Scientist: The target is the CRISPR-associated endoribonuclease Cas2 from the TACK group.

Target sequence: MYTLVIYDIPDDGVRVKVSDLCKRFGLARIQKSAFLGDLSSSVRKELVAALRRVLGERDGNIQVFVICRADLSLRTVIGKPFHEYISEAGDLFV

Starting nanobody binder, numbered sequentially: QVQLQESGGGLVQAGGSLRLSCAASGSTSDIILTGWYRQAPGKQRELLASIFALGSTKYADSVKDRFTISRDNAKNTVYLQINSLKPEDTAVYYCNSLKWLSGPDKADYWGQGTQVTVSS

Predicted complex (target, then binder):
């Protein structure tokens, strides 16, 4: 199953921690505040627990979606992807 | 405030096995995950396996059938069992732990590395 994490966090320090956490769990950045990757349900539960601790009582929100491979394969990408996104998400064709 | 020490590397013939250890000391209570990495000369460092706070594990596809990550919480030690070794596995192996800290402080801790050399 693919895991999509999207967030809107005003504090730059908290936002950096969220992005670093997503990278460390093996997700690839697909937008400035969006990460995507193939995680087991157990690893996804670990990620959610860690994200809850990062945000705590601070302003912002984080949303975590589960997307099956079939639905992800129907994705349309419009426009040019970020260079960093292509390099780090080599298995997520653009 | 976390110190990581790798051990268990060495010279081994192809087909052999080693168990690498990553012993953690200091303030270890808030470690979120520990990962094993390797870096061969002239290549980029690659993540091999991770073990998370609640015990879940994740492996790179290239090694998932040959490598096993585990943890002994009583010893504050994370292990990497590396089996069916090939000359291509020759590298320096590093462990890294991500610790949750309040505020902007450093959260990543690296060991010094342990050399694994696989002869053909």
């Amino acid at each position: 199953m693919y895991t999509l994490v999207i967030y809107d966090i005003p504090d730059d320090g908290v936002r950096v921690k969220v992005s670093d956490l997503c990278k460390r769990f093996g997700l690839a950045r697909i937008q400035k505040s969006a990460f995507l990757g193939d995680l087991s349900s157990s690893v996804r539960k670990e990620l959610v627990a860690a994200l809850r601790r990062v945000l705590g009582e601070r302003d912002g929100n984080i949303q975590v979606f589960v997307i099956c491979r079939a639905d992800l394969s129907l994705r349309t990408v419009i426009g040019k992807p970020f260079h960093e996104y292509i390099s780090e998400a080599g298995d997520l064709f653009v | 405030q976390v110190q990581l020490q790798e051990s268990g590397g060495g010279l081994v013939q192809a087909g052999g096995s080693l168990r690498l250890s990553c012993a953690a000391s200091g303030s270890t209570s808030d470690i979120i995950l520990t990962g094993w990495y390797r870096q061969a000369p002239g290549k980029q460092r690659e993540l091999l396996a991770s073990i998370f706070a609640l015990g879940s594990t994740k492996y790179a596809d290239s090694v998932k059938d040959r490598f096993t990550i585990s943890r002994d919480n009583a010893k504050n030690t994370v292990y990497l069992q590396i089996n069916s070794l090939k000359p291509e596995d020759t590298a320096v192996y590093y462990c890294n732990s991500l610790k949750w800290l309040s505020g902007p402080d450093k959260a990543d801790y690296w060991g010094q590395g342990t050399q694994v050399t696989v002869s053909s």

Colleague: All structures and outcomes here are computed predictions, untested by experiment.

Scientist: What does G55T do in the binder's CDR2?

Colleague: It ranks lower than the starting design, our reference. Glycine and threonine both hydrogen-bond to target Glu46 through their backbone, so the contacts don't explain the drop.

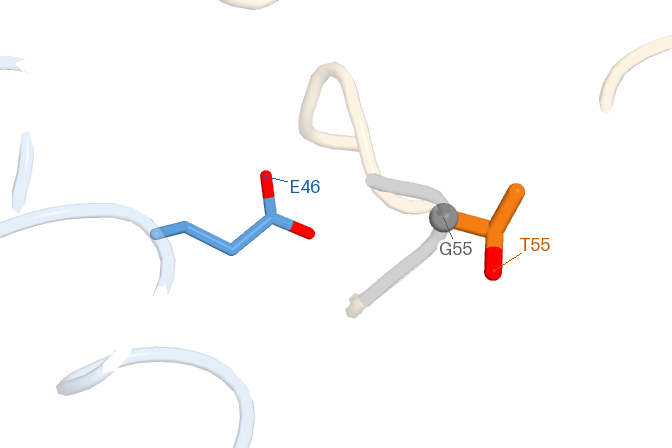
G55T beside target Glu46, with the old side chain gray, the new one orange and target residues blue. Each close-up shows one of several predicted models, with close polar atoms joined by dashes; the description keeps to bonds found in a majority of the models.

Scientist: And S56W, next door?

Colleague: Predicted affinity decreases sharply. Binder Ser56 nestles against target Ser42, Val43 and Glu46, hydrogen-bonding to the serine and glutamate. With tryptophan, the binder has no reliable placement, perhaps because the ring cannot fit against this helix.

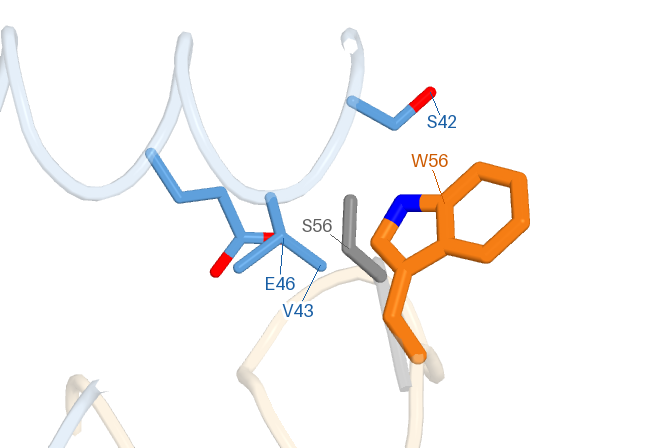
S56W with target Ser42, Val43 and Glu46.

Scientist: What about S56G, with L33P in CDR1?

Colleague: That is computed to be strongly unfavorable. Binder Leu33 normally rests on target Arg24 and Phe25, but this design's docking is uncertain. Proline may distort one loop, or glycine loosen the other.

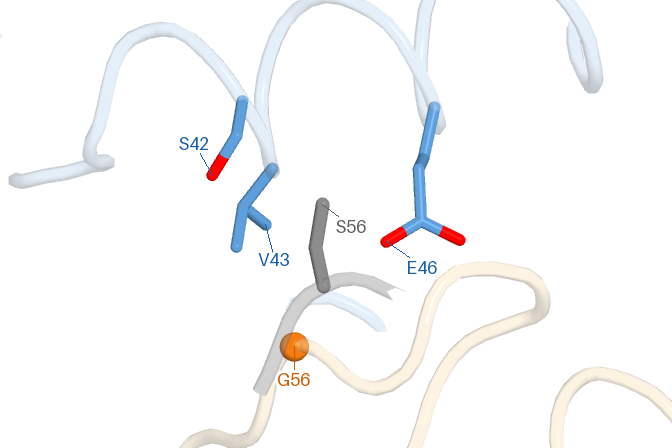
S56G with target Ser42, Val43 and Glu46.

Scientist: How do L33Y and F52Y fare together?

Colleague: They rank far lower, with no dependable binding geometry. In the reference, binder Phe52 contacts target Phe25, Val43 and Glu46, sharing Phe25 with binder Leu33. Added bulk or hydroxyl groups could disrupt that shared patch.

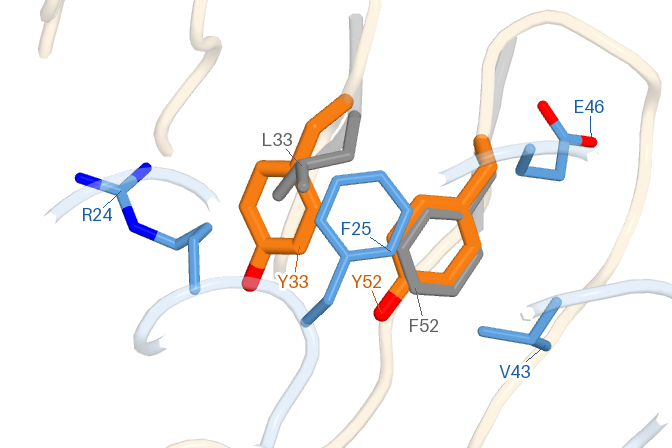
F52Y and L33Y with target Arg24, Phe25, Val43 and Glu46.

Scientist: And S56A, with W100F in CDR3?

Colleague: The modelled interface improves, and this design becomes the reference. Binder Ala56 loses serine's side-chain hydrogen bonds but keeps its packing and its backbone bond to target Glu46, suggesting the hydroxyl is dispensable. Binder Phe100 touches target Lys17, Arg53 and Val54, as tryptophan does. Neither substitution can be credited alone.

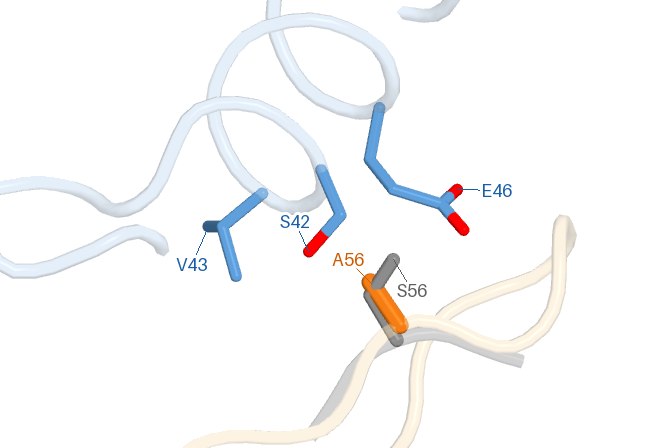
S56A with target Ser42, Val43 and Glu46.

Scientist: What happens with F52V and G103E?

Colleague: Predicted affinity decreases greatly, and the binder cannot be placed with confidence. Valine removes the ring lying against target Phe25, while glutamate replaces a glycine whose backbone hydrogen-bonds to target Lys17. Lost packing or restricted loop geometry could be responsible.

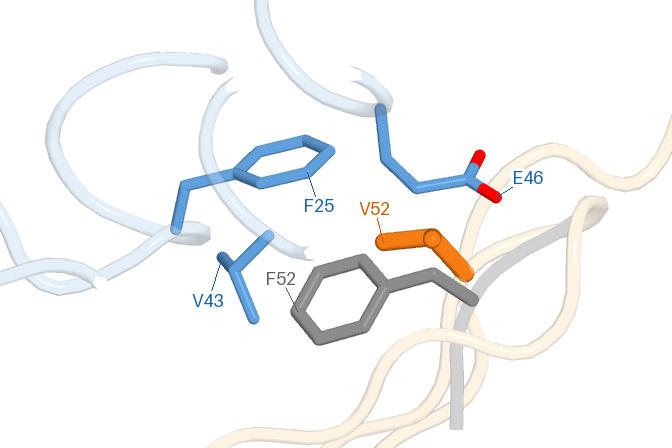
F52V with target Phe25, Val43 and Glu46.

Scientist: How about L33D with K58L?

Colleague: The design ranks much lower and yields no trustworthy complex. Aspartate puts a charge where leucine covers target Arg24 and Phe25, plausibly a poor trade despite the nearby arginine. K58L also removes the amine that hydrogen-bonds to target Phe25's backbone.

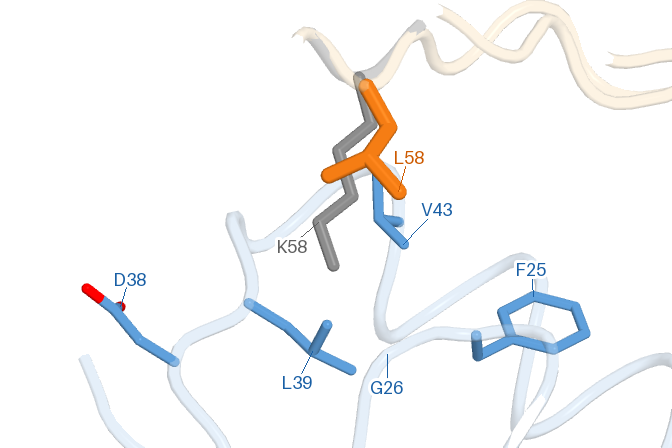
K58L laid onto the reference pose, with target Phe25, Gly26, Asp38, Leu39 and Val43.

Scientist: And L54I with N96R?

Colleague: The pair is computed to be highly unfavorable, leaving the binding mode unresolved. In the reference, binder Leu54 packs against and backbone-bonds to target Glu46, while binder Asn96 hydrogen-bonds to target Arg24. The new arginine might repel that positive partner, or isoleucine's branching might strain CDR2.

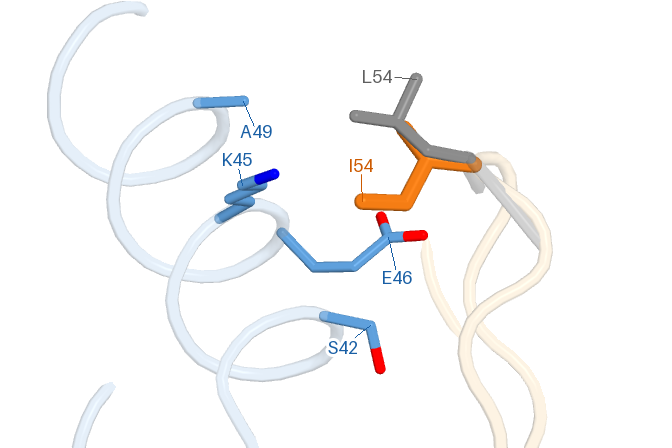
L54I laid onto the reference pose, with target Ser42, Lys45, Glu46 and Ala49.

Scientist: What does K106Y do in CDR3?

Colleague: Predicted affinity increases substantially, making this the reference. Binder Lys106 only leans on target Asp20. Tyrosine instead lies against target Lys17, Leu21 and Val54 and hydrogen-bonds to the backbone of the first two. Its ring and hydroxyl seem suited to nonpolar surface bordered by polar backbone. The surrounding loop gains too: binder Phe100 reaches target Ala50, binder Pro104 meets target Val54, and binder Asp105 forms a salt bridge with target Lys17.

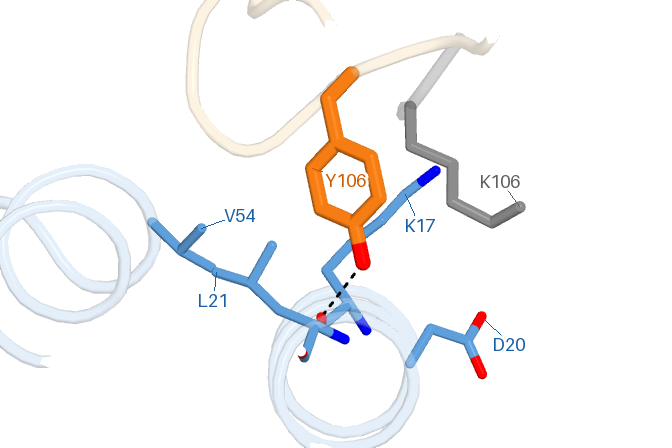
K106Y with target Lys17, Asp20, Leu21 and Val54.

Scientist: What about D30L and L98G?

Colleague: The modelled interface deteriorates markedly. Binder Asp30's salt bridge to target Arg53 gives way to simple packing, and binder Gly98 scarcely reaches target Arg24, which leucine covers. Binder Tyr106 gains a hydrogen bond to that Arg24 but loses its contacts with target Lys17 and its bond to target Leu21, so the disturbance apparently spreads.

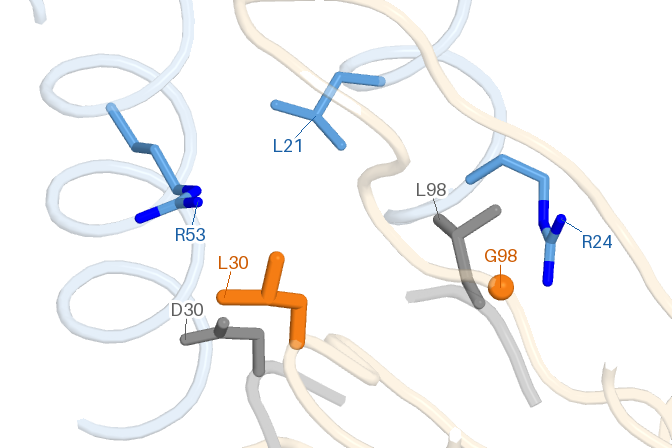
D30L and L98G with target Leu21, Arg24 and Arg53.

Scientist: And D30G with Y106R?

Colleague: This ranks lower. Binder Gly30 has no lasting target contact. Binder Arg106 touches target Lys17 and pairs with target Asp20, but that salt bridge seemingly cannot repay losing the one to target Arg53 along with tyrosine's hydrogen bonds and broader packing.

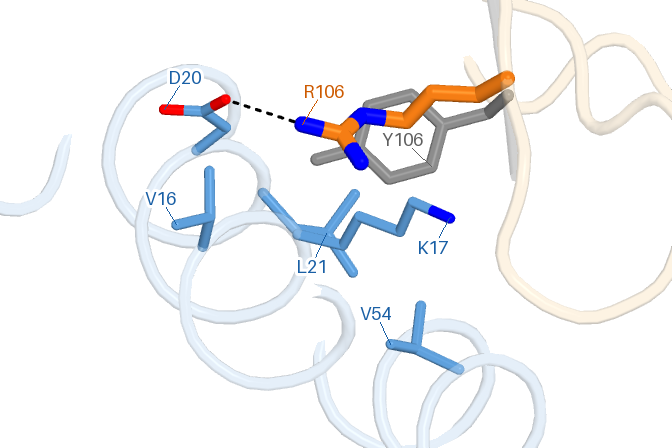
Y106R with target Val16, Lys17, Asp20, Leu21 and Val54.

Scientist: How does D30N with G55R compare?

Colleague: Predicted affinity decreases. The binder's neutral Asn30 only grazes target Arg53, while its Arg55 keeps just the backbone bond to target Glu46. The missing salt bridge may matter, though replacing binder Gly55 could also contribute, as G55T suggests.

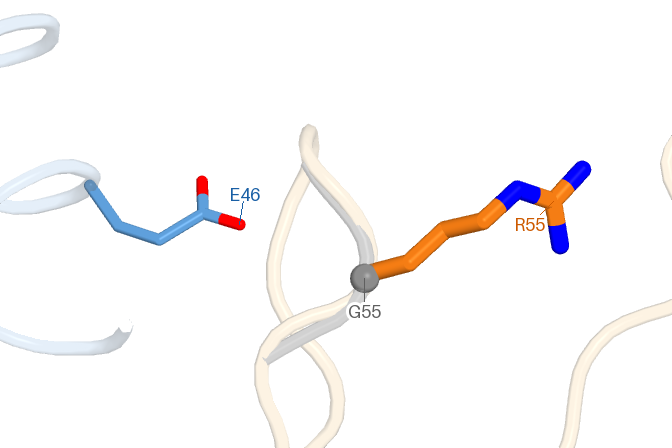
G55R beside target Glu46.

Scientist: What comes of L33M and G103L?

Colleague: Together they are computed to be favorable, and both enter the reference. Binder Met33 preserves leucine's packing on target Arg24 and Phe25. Binder Gly103, by now only brushing target Arg53 and Arg58, becomes a leucine that packs against the former and backbone-bonds to the latter. Those additions could explain the gain, but methionine's share is unknown.

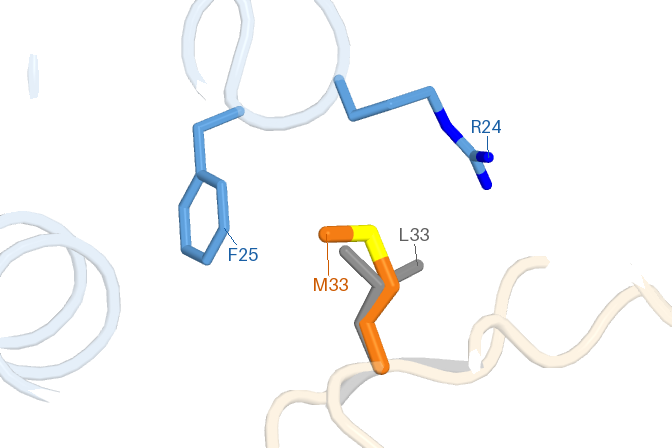
L33M with target Arg24 and Phe25.

Scientist: And G55Y with Y106Q?

Colleague: That design ranks far lower. Binder Tyr55 adds nothing to the backbone bond with target Glu46. Binder Gln106 retains only the packing on target Leu21, and binder Asp105 loses its salt bridge to target Lys17. Binder Phe100 picks up target Leu21, apparently too little compensation.

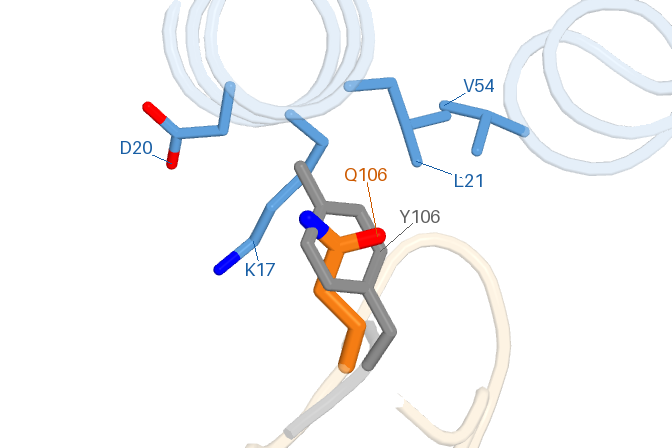
Y106Q with target Lys17, Asp20, Leu21 and Val54.

Scientist: What about the swap L98F and F100L?

Colleague: The modelled interface deteriorates severely. Binder Phe98 still meets target Arg24, but binder Asn96 loses its hydrogen bond there. Binder Leu100 keeps target Arg53 and Val54 while missing Ala50. Binder Leu103 trades its contacts for packing on target Val54 and Arg58, and binder Pro104 reaches target Gly13. Relocating the ring seems to unsettle CDR3.

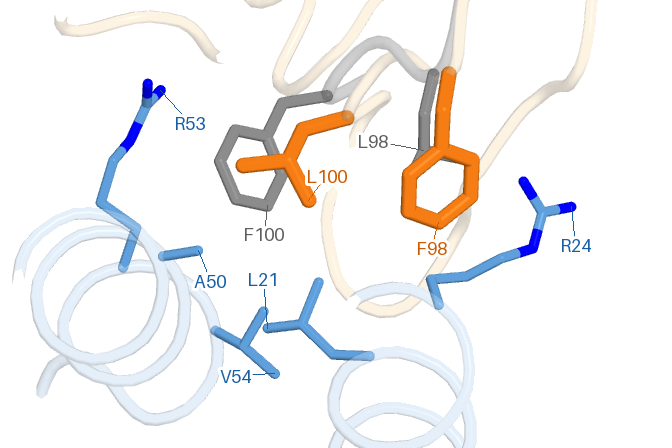
F100L and L98F with target Leu21, Arg24, Ala50, Arg53 and Val54.

Scientist: And L98Y with P104Y?

Colleague: Predicted affinity decreases steeply. Binder Tyr98 still contacts target Arg24. Where proline touches target Val54 and Arg58, binder Tyr104 packs against target Val14, Lys17 and Arg58, hydrogen-bonding to the last two. However, binder Phe100 loses target Ala50, and binder Leu103 loses both arginine contacts. Either larger ring may displace its neighbors.

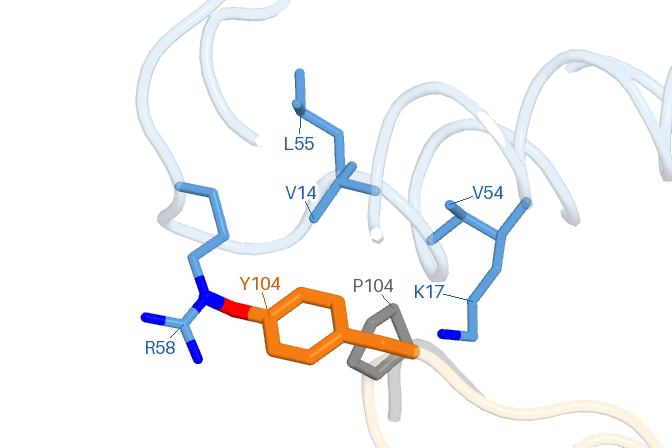
P104Y with target Val14, Lys17, Val54, Leu55 and Arg58.

Scientist: Which design is best overall?

Colleague: The one carrying L33M, S56A, W100F, G103L and K106Y. It ranks far higher than the start, with a confidently predicted interface.

Its sequence: QVQLQESGGGLVQAGGSLRLSCAASGSTSDIIMTGWYRQAPGKQRELLASIFALGATKYADSVKDRFTISRDNAKNTVYLQINSLKPEDTAVYYCNSLKFLSLPDYADYWGQGTQVTVSS

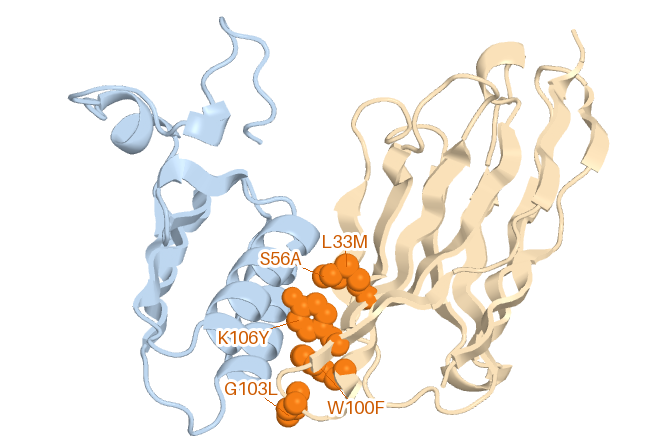
The final complex, with the target pale blue, the binder pale orange and side chains differing from the start as orange spheres.

Scientist: So what does this target want from a binder?

Colleague: The predictions most clearly favor binder Tyr106, combining packing and hydrogen bonds around target Lys17, Leu21 and Val54. Most other preferences rest on paired substitutions and are less certain. Target Phe25 appears to suit the binder's nonpolar Met33 or Leu33 and Phe52. Target Glu46 is held by the backbone of binder residues 53 to 56, with small Gly55 and Ala56 or Ser56 preferred. The binder's hydrophobic Phe100, Leu103 and Pro104 cover the target from Ala50 to Arg58.

The favored design also pairs binder Asp30, Asp105 and Asp108 with target Arg53, Lys17 and Arg24, respectively, with binder Asn96 and Leu98 supporting that last arginine. The predictions argue against bulk at binder positions 55 and 56, charge at 33, losing the acid at 30, and rings at 98 or 104 that may cost their neighbors contacts.